# Side-chain substitutions in a minibinder against a thioredoxin family protein

The target is a thioredoxin family protein from the Acinetobacter calcoaceticus/baumannii complex.

Target sequence: MGLYISEPAQTKRTLTLYSSTVCSPCKTIKPILEKQMLGRVTEYHVLTIDPNNIEPEIKKQFEEAGVTQVPTLICKEDGKEVGRLSGYSGVRPLLDVLKAWEVI

Starting binder sequence: SNNNGGGSPAERAEIQRMANALINAVRKGKDVEEVIELVIKILPKQIFRLLRRLRRLLRQTTDPELRRILKLIIKLMIRLMKEHAANQ

The predicted pose of the binder on its target:
């Protein structure tokens, strides 16, 4: 073990899909995101809320993120939000945003 | 295809499931205010479709218990929608 053992923290980028169990556009966007994010450096997470069985910790995360529509996609870099996409308006706008955020 | 109430067949089925879930929750004595508030907040397009579906169910049923439940849900939903709009 060398005397110089510290590495700088790497930039960490995350992509979180805020979704619901009662949401047709969420069902459309999920497989697209799974395909696009497979094998990428950016961590991809899905947070799903069920209006018929509300988990308090999940509701808190929706509130803290200020989510006012599902689906909502939020990109963070080192814990700071760098962008969001609220709603689903088709594959092309989705892919354009993912490219702009450099997660694909 | 049937375009009454708008949306795709999958969207209409989701609206029916939400309506049934609210009805069942009230039958079990559960407070549905938090559920309705969440739907208003994060499913703004669906809340109007849900209200329309509940009103249709009310017109179609003669079951006194179901009518009372539907009237309760509709009244609560309209109140919470008004409160939400006032806070925007």
């Amino acid at each position: 073990m060398g005397l110089y053992i510290s590495e700088p923290a790497q930039t960490k980028r995350t992509l979180t899909l805020y979704s619901s169990t009662v949401c047709s556009p969420c069902k459309t966007i999920k497989p697209i995101l799974e395909k696009q994010m497979l094998g990428r450096v950016t961590e991809y997470h899905v947070l799903t809320i069920d209006p018929n069985n509300i988990e308090p910790e999940i509701k808190k995360q929706f509130e803290e993120a200020g989510v006012t529509q599902v689906p909502t996609l939020i990109c963070k870099e080192d814990g700071k939000e760098v962008g969001r996409l609220s709603g689903y308006s088709g594959v092309r706008p989705l892919l354009d945003v993912l490219k702009a955020w450099e997660v694909i | 295809s049937n375009n009454n109430g708008g949306g795709s067949p999958a969207e209409r089925a989701e609206i029916q499931r939400m309506a049934n879930a609210l009805i069942n929750a009230v039958r079990k004595g559960k407070d549905v205010e938090e559920v309705i508030e969440l739907v208003i907040k994060i499913l703004p397009k669906q809340i109007f479709r849900l209200l329309r579906r509940l009103r249709r169910l009310l017109r179609q049923t003669t079951d006194p218990e179901l009518r009372r439940i539907l009237k309760l849900i509709i009244k609560l939903m309209i109140r919470l929608m008004k409160e939400h709009a006032a806070n925007q």

All structures and outcomes here are computed predictions, not experimental measurements.

## Candidate 1

Q: Met18, in the binder's first helix, packs against target Val22. If Met18Tyr were adopted, would it be worth keeping for binding?

A: No, predicted binding declines sharply, and the complex cannot be modelled reliably. A rigid aromatic ring may not fit where flexible methionine does. The starting design remains the current lead.

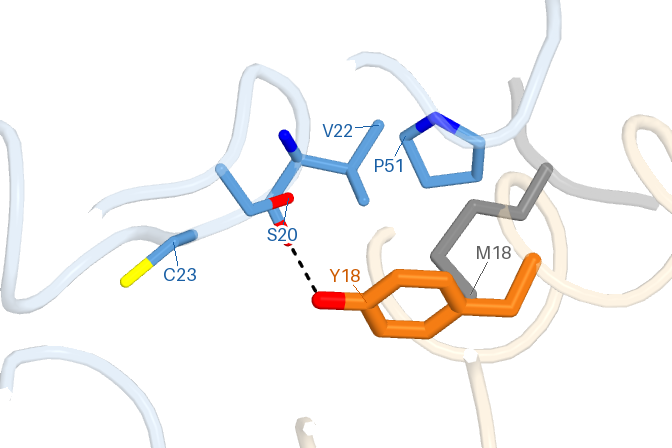
Met18Tyr near target Val22 and Pro51, with the old side chain gray, the new one orange and target residues blue. These views use one predicted model apiece and draw its polar contacts as dashes; the discussion ignores those that don't recur across predictions.

## Candidate 2

Q: Ile42, in the binder's second helix, touches target Phe62 and forms a backbone-to-backbone hydrogen bond with target Val70. Would Ile42Leu make the binder better?

A: Probably not; it looks worse and is dropped. Its placement on the target is uncertain. Leucine is similarly hydrophobic, so the altered branching may matter, at least in this version of the binder.

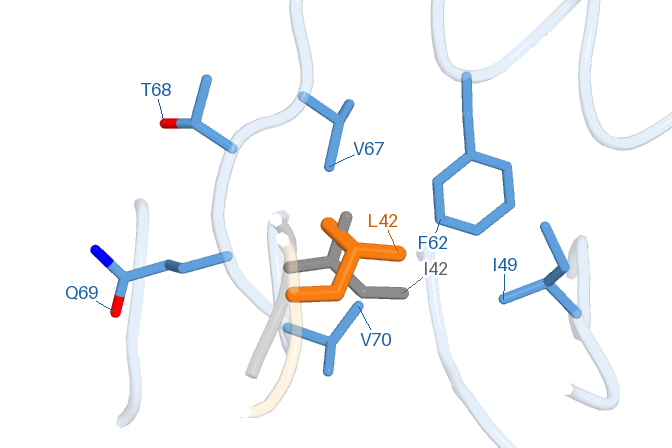
Ile42Leu near target Phe62 and Val70.

## Candidate 3

Q: The binder's first-helix Glu14 packs against target Cys23 and Ser24, hydrogen-bonds to Ser24's side chain and backbone, and forms a salt bridge with Lys27. Would Glu14Ala hurt how the binder sticks?

A: Yes, it is predicted to hurt, so Glu14 stays. No dependable binding arrangement emerges. Alanine is probably too short to cover this patch, though the result does not show which of glutamate's contacts matters.

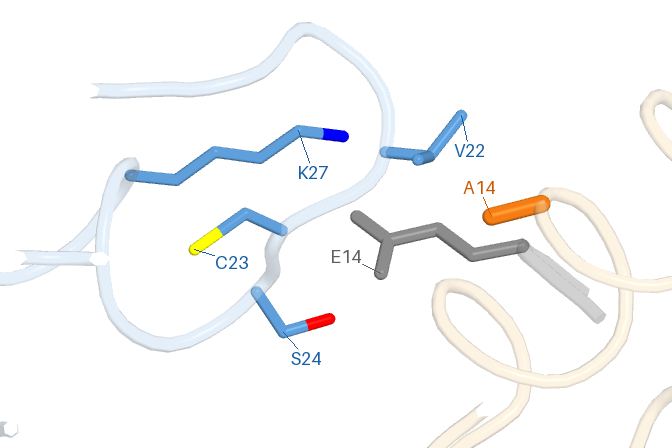
Glu14Ala near target Cys23, Ser24 and Lys27.

## Candidate 4

Q: Binder Met18 rests against target Val22. A quick check on Met18Arg: gain, loss or wash?

A: A large predicted loss, with no trustworthy docking, and Met18 stays. Arginine is flexible but also longer and charged, which probably suits a contact with nonpolar valine poorly.

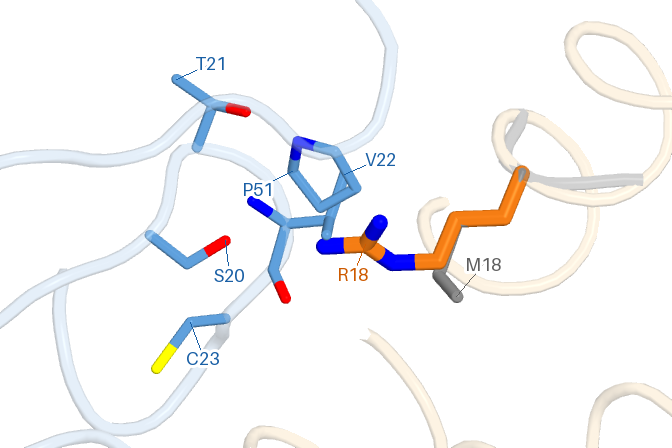
Met18Arg laid onto the earlier design's pose, near target Val22 and Pro51.

## Candidate 5

Q: Ala21, in the binder's first helix, only grazes target Asn52. Is binding preserved, improved or reduced following Ala21Val?

A: Improved, in the prediction, and this becomes the current lead. Val21 packs against Asn52, although binder Val35 loses its contact with target Pro51. Valine's extra methyl groups probably fill a small gap.

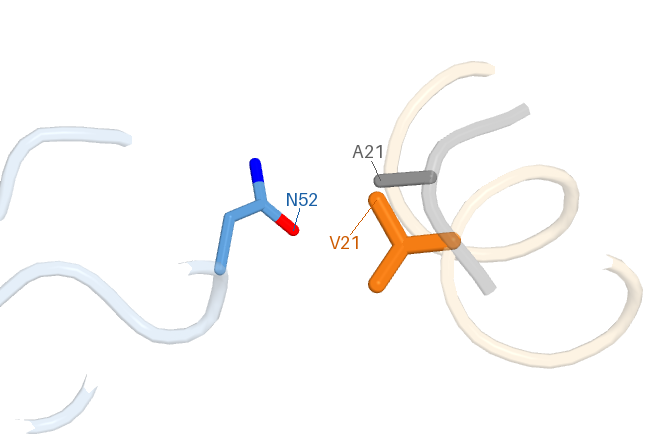
Ala21Val beside target Asn52.

## Candidate 6

Q: In the current lead, Ile42 packs against target Val70 and shares a backbone hydrogen bond with it. If Ile42Leu were adopted now, would it be worth keeping?

A: Not especially; predicted binding barely changes, and Ile42 stays. Leucine keeps the hydrogen bond and packs against target Phe62, Val67 and Thr68 instead, apparently an even trade. The contrast with candidate 2 suggests that a substitution's effect depends on the rest of the binder.

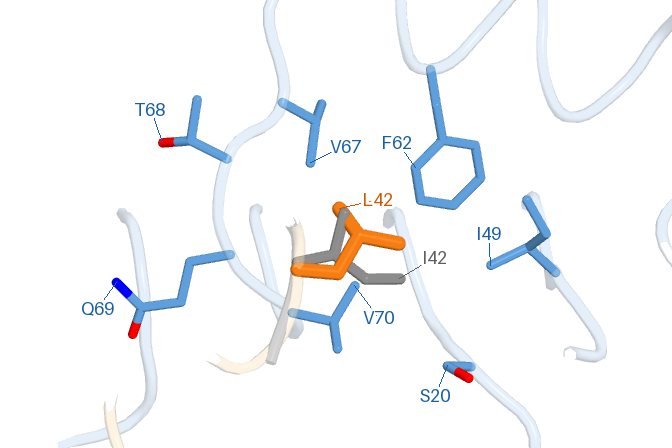
Ile42Leu among target Phe62, Val67, Thr68 and Val70.

## Candidate 7

Q: Binder Met18 still contacts target Val22. Would Met18Phe make the binder better?

A: Probably not; it looks far worse and is set aside. The model cannot settle on an interface. Phenylalanine is nonpolar and lacks tyrosine's hydroxyl, so hydrophobicity alone seems insufficient here.

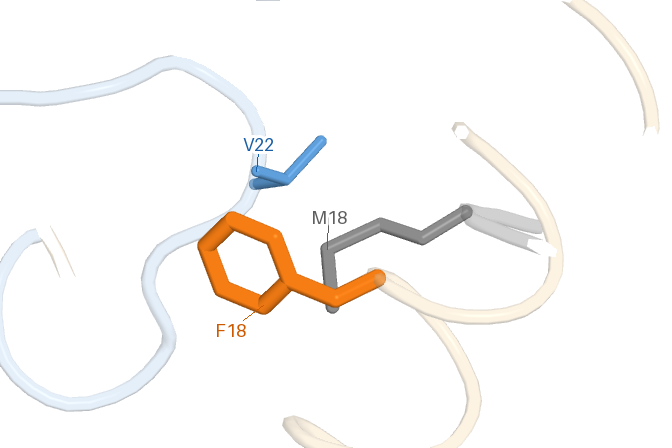
Met18Phe beside target Val22.

## Candidate 8

Q: Would Met18Trp, at the same binder contact with target Val22, hurt how the binder sticks?

A: Yes, it is predicted to hurt badly, leaving the bound position in doubt. Every replacement so far is bulkier than methionine, which suggests limited room. Met18 stays.

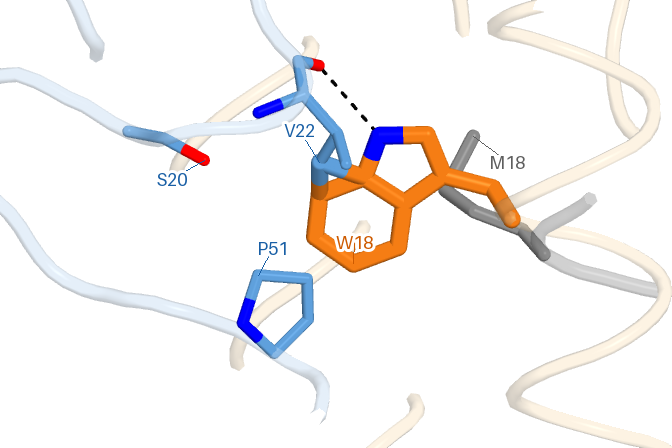
Met18Trp near target Ser20, Val22 and Pro51.

## Candidate 9

Q: Glu34, in the binder's second helix, packs against target Ile54 and forms a salt bridge with target Lys59. Is Glu34Tyr a gain, a loss or a wash?

A: A large predicted loss, and it is not kept. The modelled complex is unreliable. Tyrosine offers packing surface but no negative charge, so losing the pairing with Lys59 is a plausible cause.

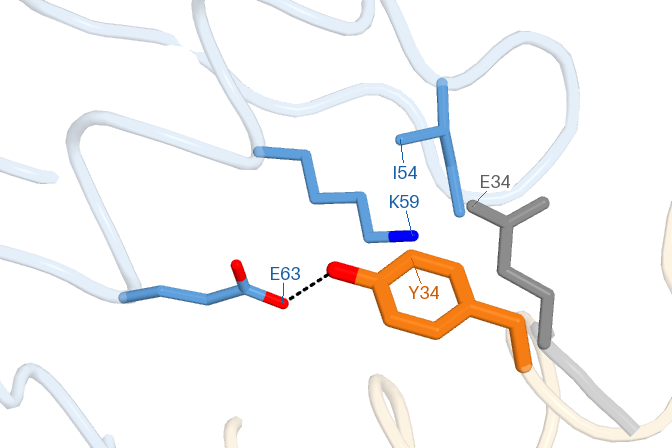
Glu34Tyr near target Ile54, Lys59 and Glu63.

## Candidate 10

Q: Binder Val21 packs against target Asn52. Does Val21Tyr preserve, improve or reduce binding?

A: It reduces predicted binding, so Val21 stays. Tyrosine still packs against Asn52 and even adds a hydrogen bond to its backbone. These contacts do not explain the decline; the site may simply prefer a compact side chain.

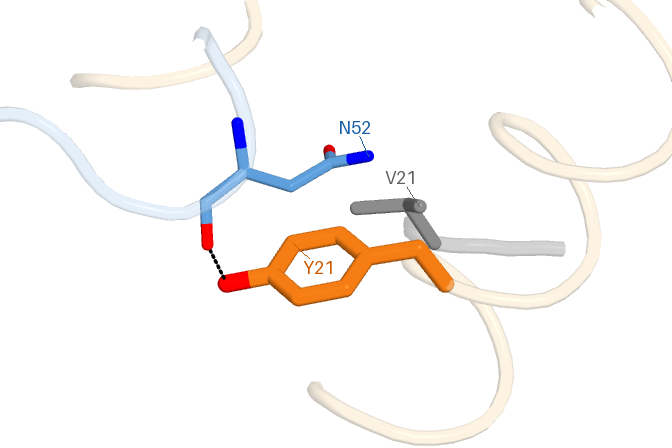
Val21Tyr beside target Asn52.

## Candidate 11

Q: Leu43, in the loop after the binder's second helix, touches target Val70. If Leu43Tyr were adopted, would it be worth keeping?

A: No, predicted binding falls steeply, and no credible complex results. A larger ring with a polar tip may crowd the nonpolar contact with Val70.

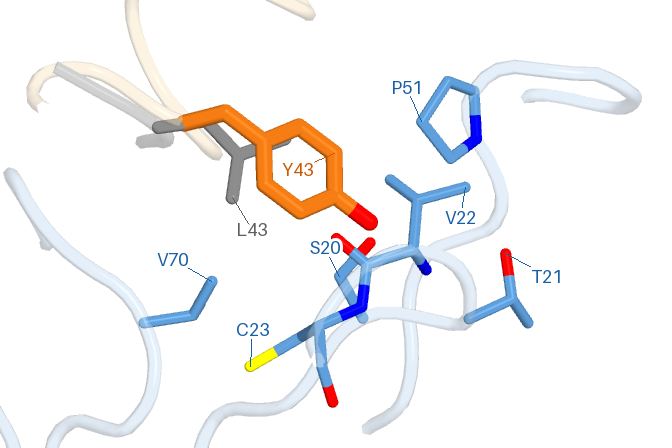
Leu43Tyr laid onto the earlier design's pose, near target Val22 and Val70.

## Candidate 12

Q: Binder Glu34 lies against target Ile54 and pairs with Lys59. Would Glu34Ile make the binder better?

A: Probably not; it looks far worse, with an uncertain binding mode. Aromatic and aliphatic replacements now fare alike, strengthening the inference that the negative charge matters. Glu34 stays.

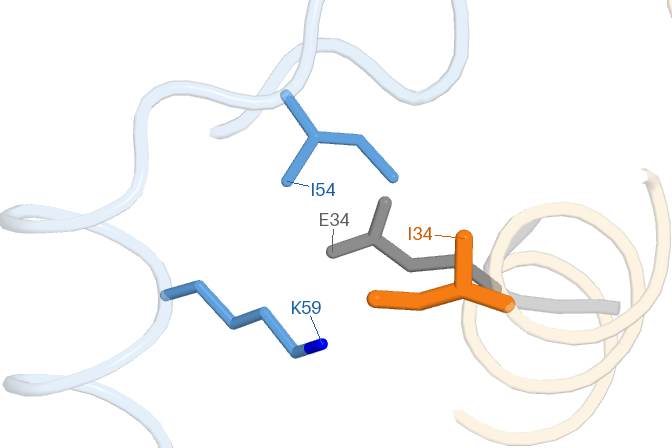
Glu34Ile laid onto the earlier design's pose, near target Ile54 and Lys59.

## Candidate 13

Q: Leu38, in the binder's second helix, nestles against target Ile49, Pro51 and Ile54. Would Leu38Tyr hurt how the binder sticks?

A: Yes, the predicted damage is large, and Leu38 stays. The binder no longer docks convincingly. This hydrophobic patch probably fits leucine closely and cannot accommodate tyrosine.

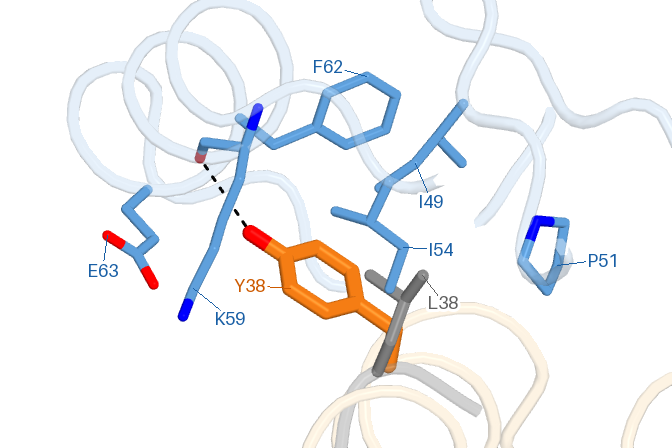
Leu38Tyr near target Ile49, Pro51 and Ile54.

## Candidate 14

Q: Lys41, in the binder's second helix, only brushes target Glu63, Val67, Thr68 and Gln69. Is Lys41His a gain, a loss or a wash?

A: A predicted wash, so Lys41 stays. Histidine packs against Thr68, but this seems to offer no net advantage over lysine's loose contacts.

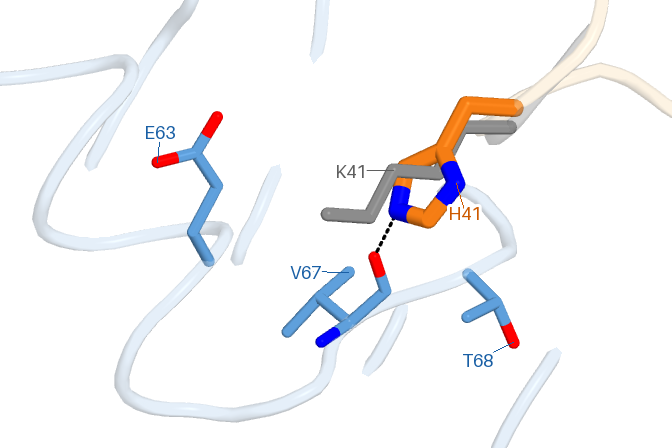
Lys41His near target Glu63, Val67 and Thr68.

## Candidate 15

Q: In the current lead, Glu14 packs against target Val22 and Ser24 and hydrogen-bonds to Ser24's side chain and backbone. Is binding preserved, improved or reduced following Glu14Met?

A: Greatly improved, according to the prediction, making this the current lead. Methionine packs along target Val22, Cys23, Ser24 and Pro25. The binder's Ala10 backbone and Arg17 now hydrogen-bond to Ser24, and Arg17 also bonds to Val22's backbone. Together with the alanine result, this suggests that position 14 needs reach and packing more than charge, while neighbors can supply the hydrogen bonds.

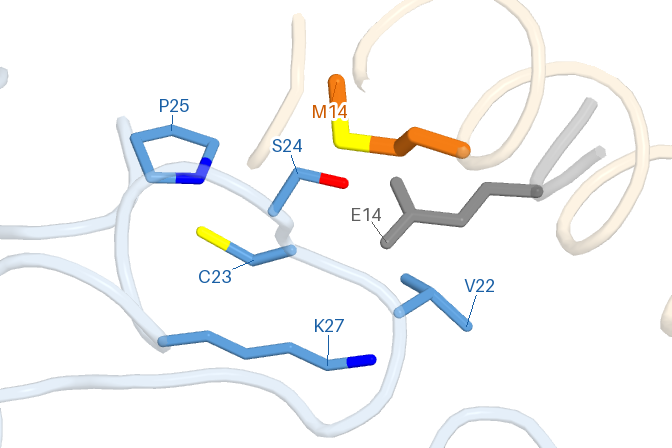
Glu14Met along target Val22, Cys23, Ser24 and Pro25.

## Candidate 16

Q: Binder Leu38 sits against target Ile49, Pro51 and Ile54. If Leu38Ile were adopted, would it be worth keeping?

A: No, predicted binding drops sharply. Isoleucine keeps Ile49 and Ile54 but trades Pro51 for Lys59. Elsewhere, binder Pro44 gains contact with target Gln69, while Met14 loses Pro25 and Arg17 loses its bond to Val22's backbone. Branching closer to the backbone probably shifts the binder, so shape seems to matter even at equal size.

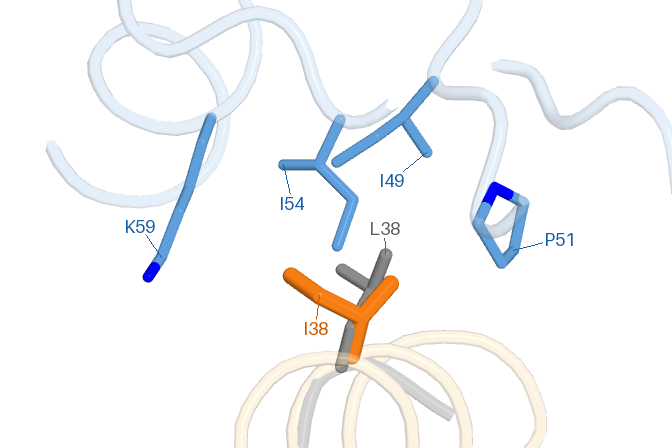
Leu38Ile near target Ile49, Pro51, Ile54 and Lys59.

## Candidate 17

Q: Binder Ile42 now packs against target Phe62 and Val70 and retains its backbone hydrogen bond to Val70. Would Ile42Asn make the binder better?

A: Probably not; it looks far worse and is discarded. The interface cannot be placed with any certainty. Asparagine could still offer the backbone bond, so the likelier problem is a polar amide against hydrophobic neighbors.

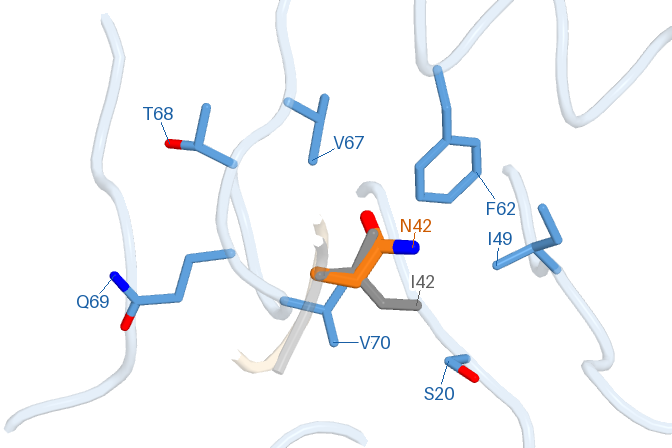
Ile42Asn laid onto the earlier design's pose, near target Phe62 and Val70.

## Candidate 18

Q: Val39, in the binder's second helix, makes no consistent contact with the target. Would Val39Leu hurt how the binder sticks?

A: No, it is predicted to help, and it becomes the current lead. Leucine reaches target Pro51, and binder Arg17 gains packing against Val22. The longer side chain probably extends the hydrophobic contact beside Leu38.

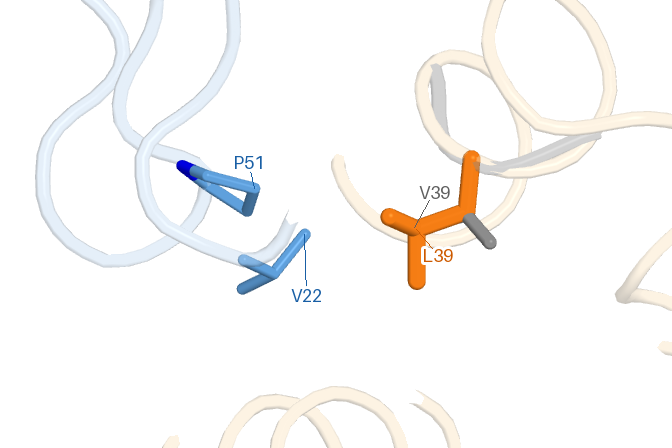
Val39Leu near target Val22 and Pro51.

## The best design

Candidate 18 is the best overall, carrying Ala21Val, Glu14Met and Val39Leu. Its interface is modelled with confidence, and it is predicted to bind far better than the starting design.

Final binder sequence: SNNNGGGSPAERAMIQRMANVLINAVRKGKDVEEVIELLIKILPKQIFRLLRRLRRLLRQTTDPELRRILKLIIKLMIRLMKEHAANQ

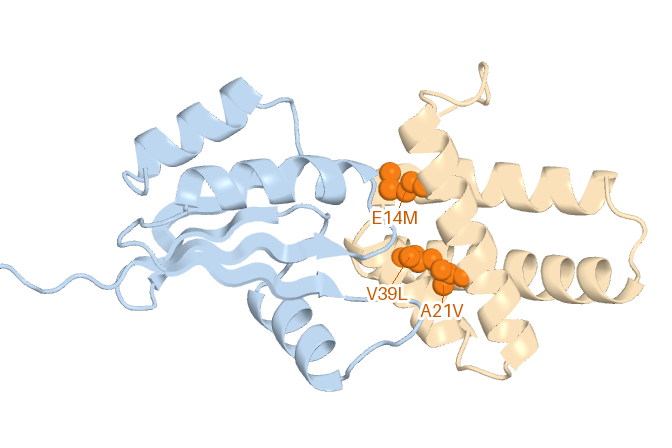
The final complex, with the target pale blue, the binder pale orange and side chains that differ from the start as orange spheres.

## What this target wants from a binder

On the binder's first helix, the predictions favor a long, flexible, nonpolar side chain at position 14, covering the target loop from Val22 to Pro25. Met18 packs against Val22, while Ala10 and Arg17 provide hydrogen bonds to this stretch. Position 21 suits compact valine, against target Pro51 and Asn52.

On the second helix and the following loop, they favor aliphatic packing: Leu38 against target Ile49, Pro51 and Ile54, Leu39 against Pro51, and Leu43 against Val70. Ile42 packs against Phe62 and Val70 and holds a backbone hydrogen bond to Val70; leucine is tolerated there in only one of the two settings tried. Negatively charged Glu34 is favored opposite target Lys59. Binder Lys41 pairs with target Glu63 in the final model, although histidine does about as well in an earlier lead.

The predictions argue against aromatic replacements at binder positions 18, 21, 34, 38 and 43, arginine at 18, alanine at 14, isoleucine at 34 or 38, and asparagine at 42. Overall, they favor closely fitted nonpolar side chains over added bulk, with the salt bridge to Lys59 kept.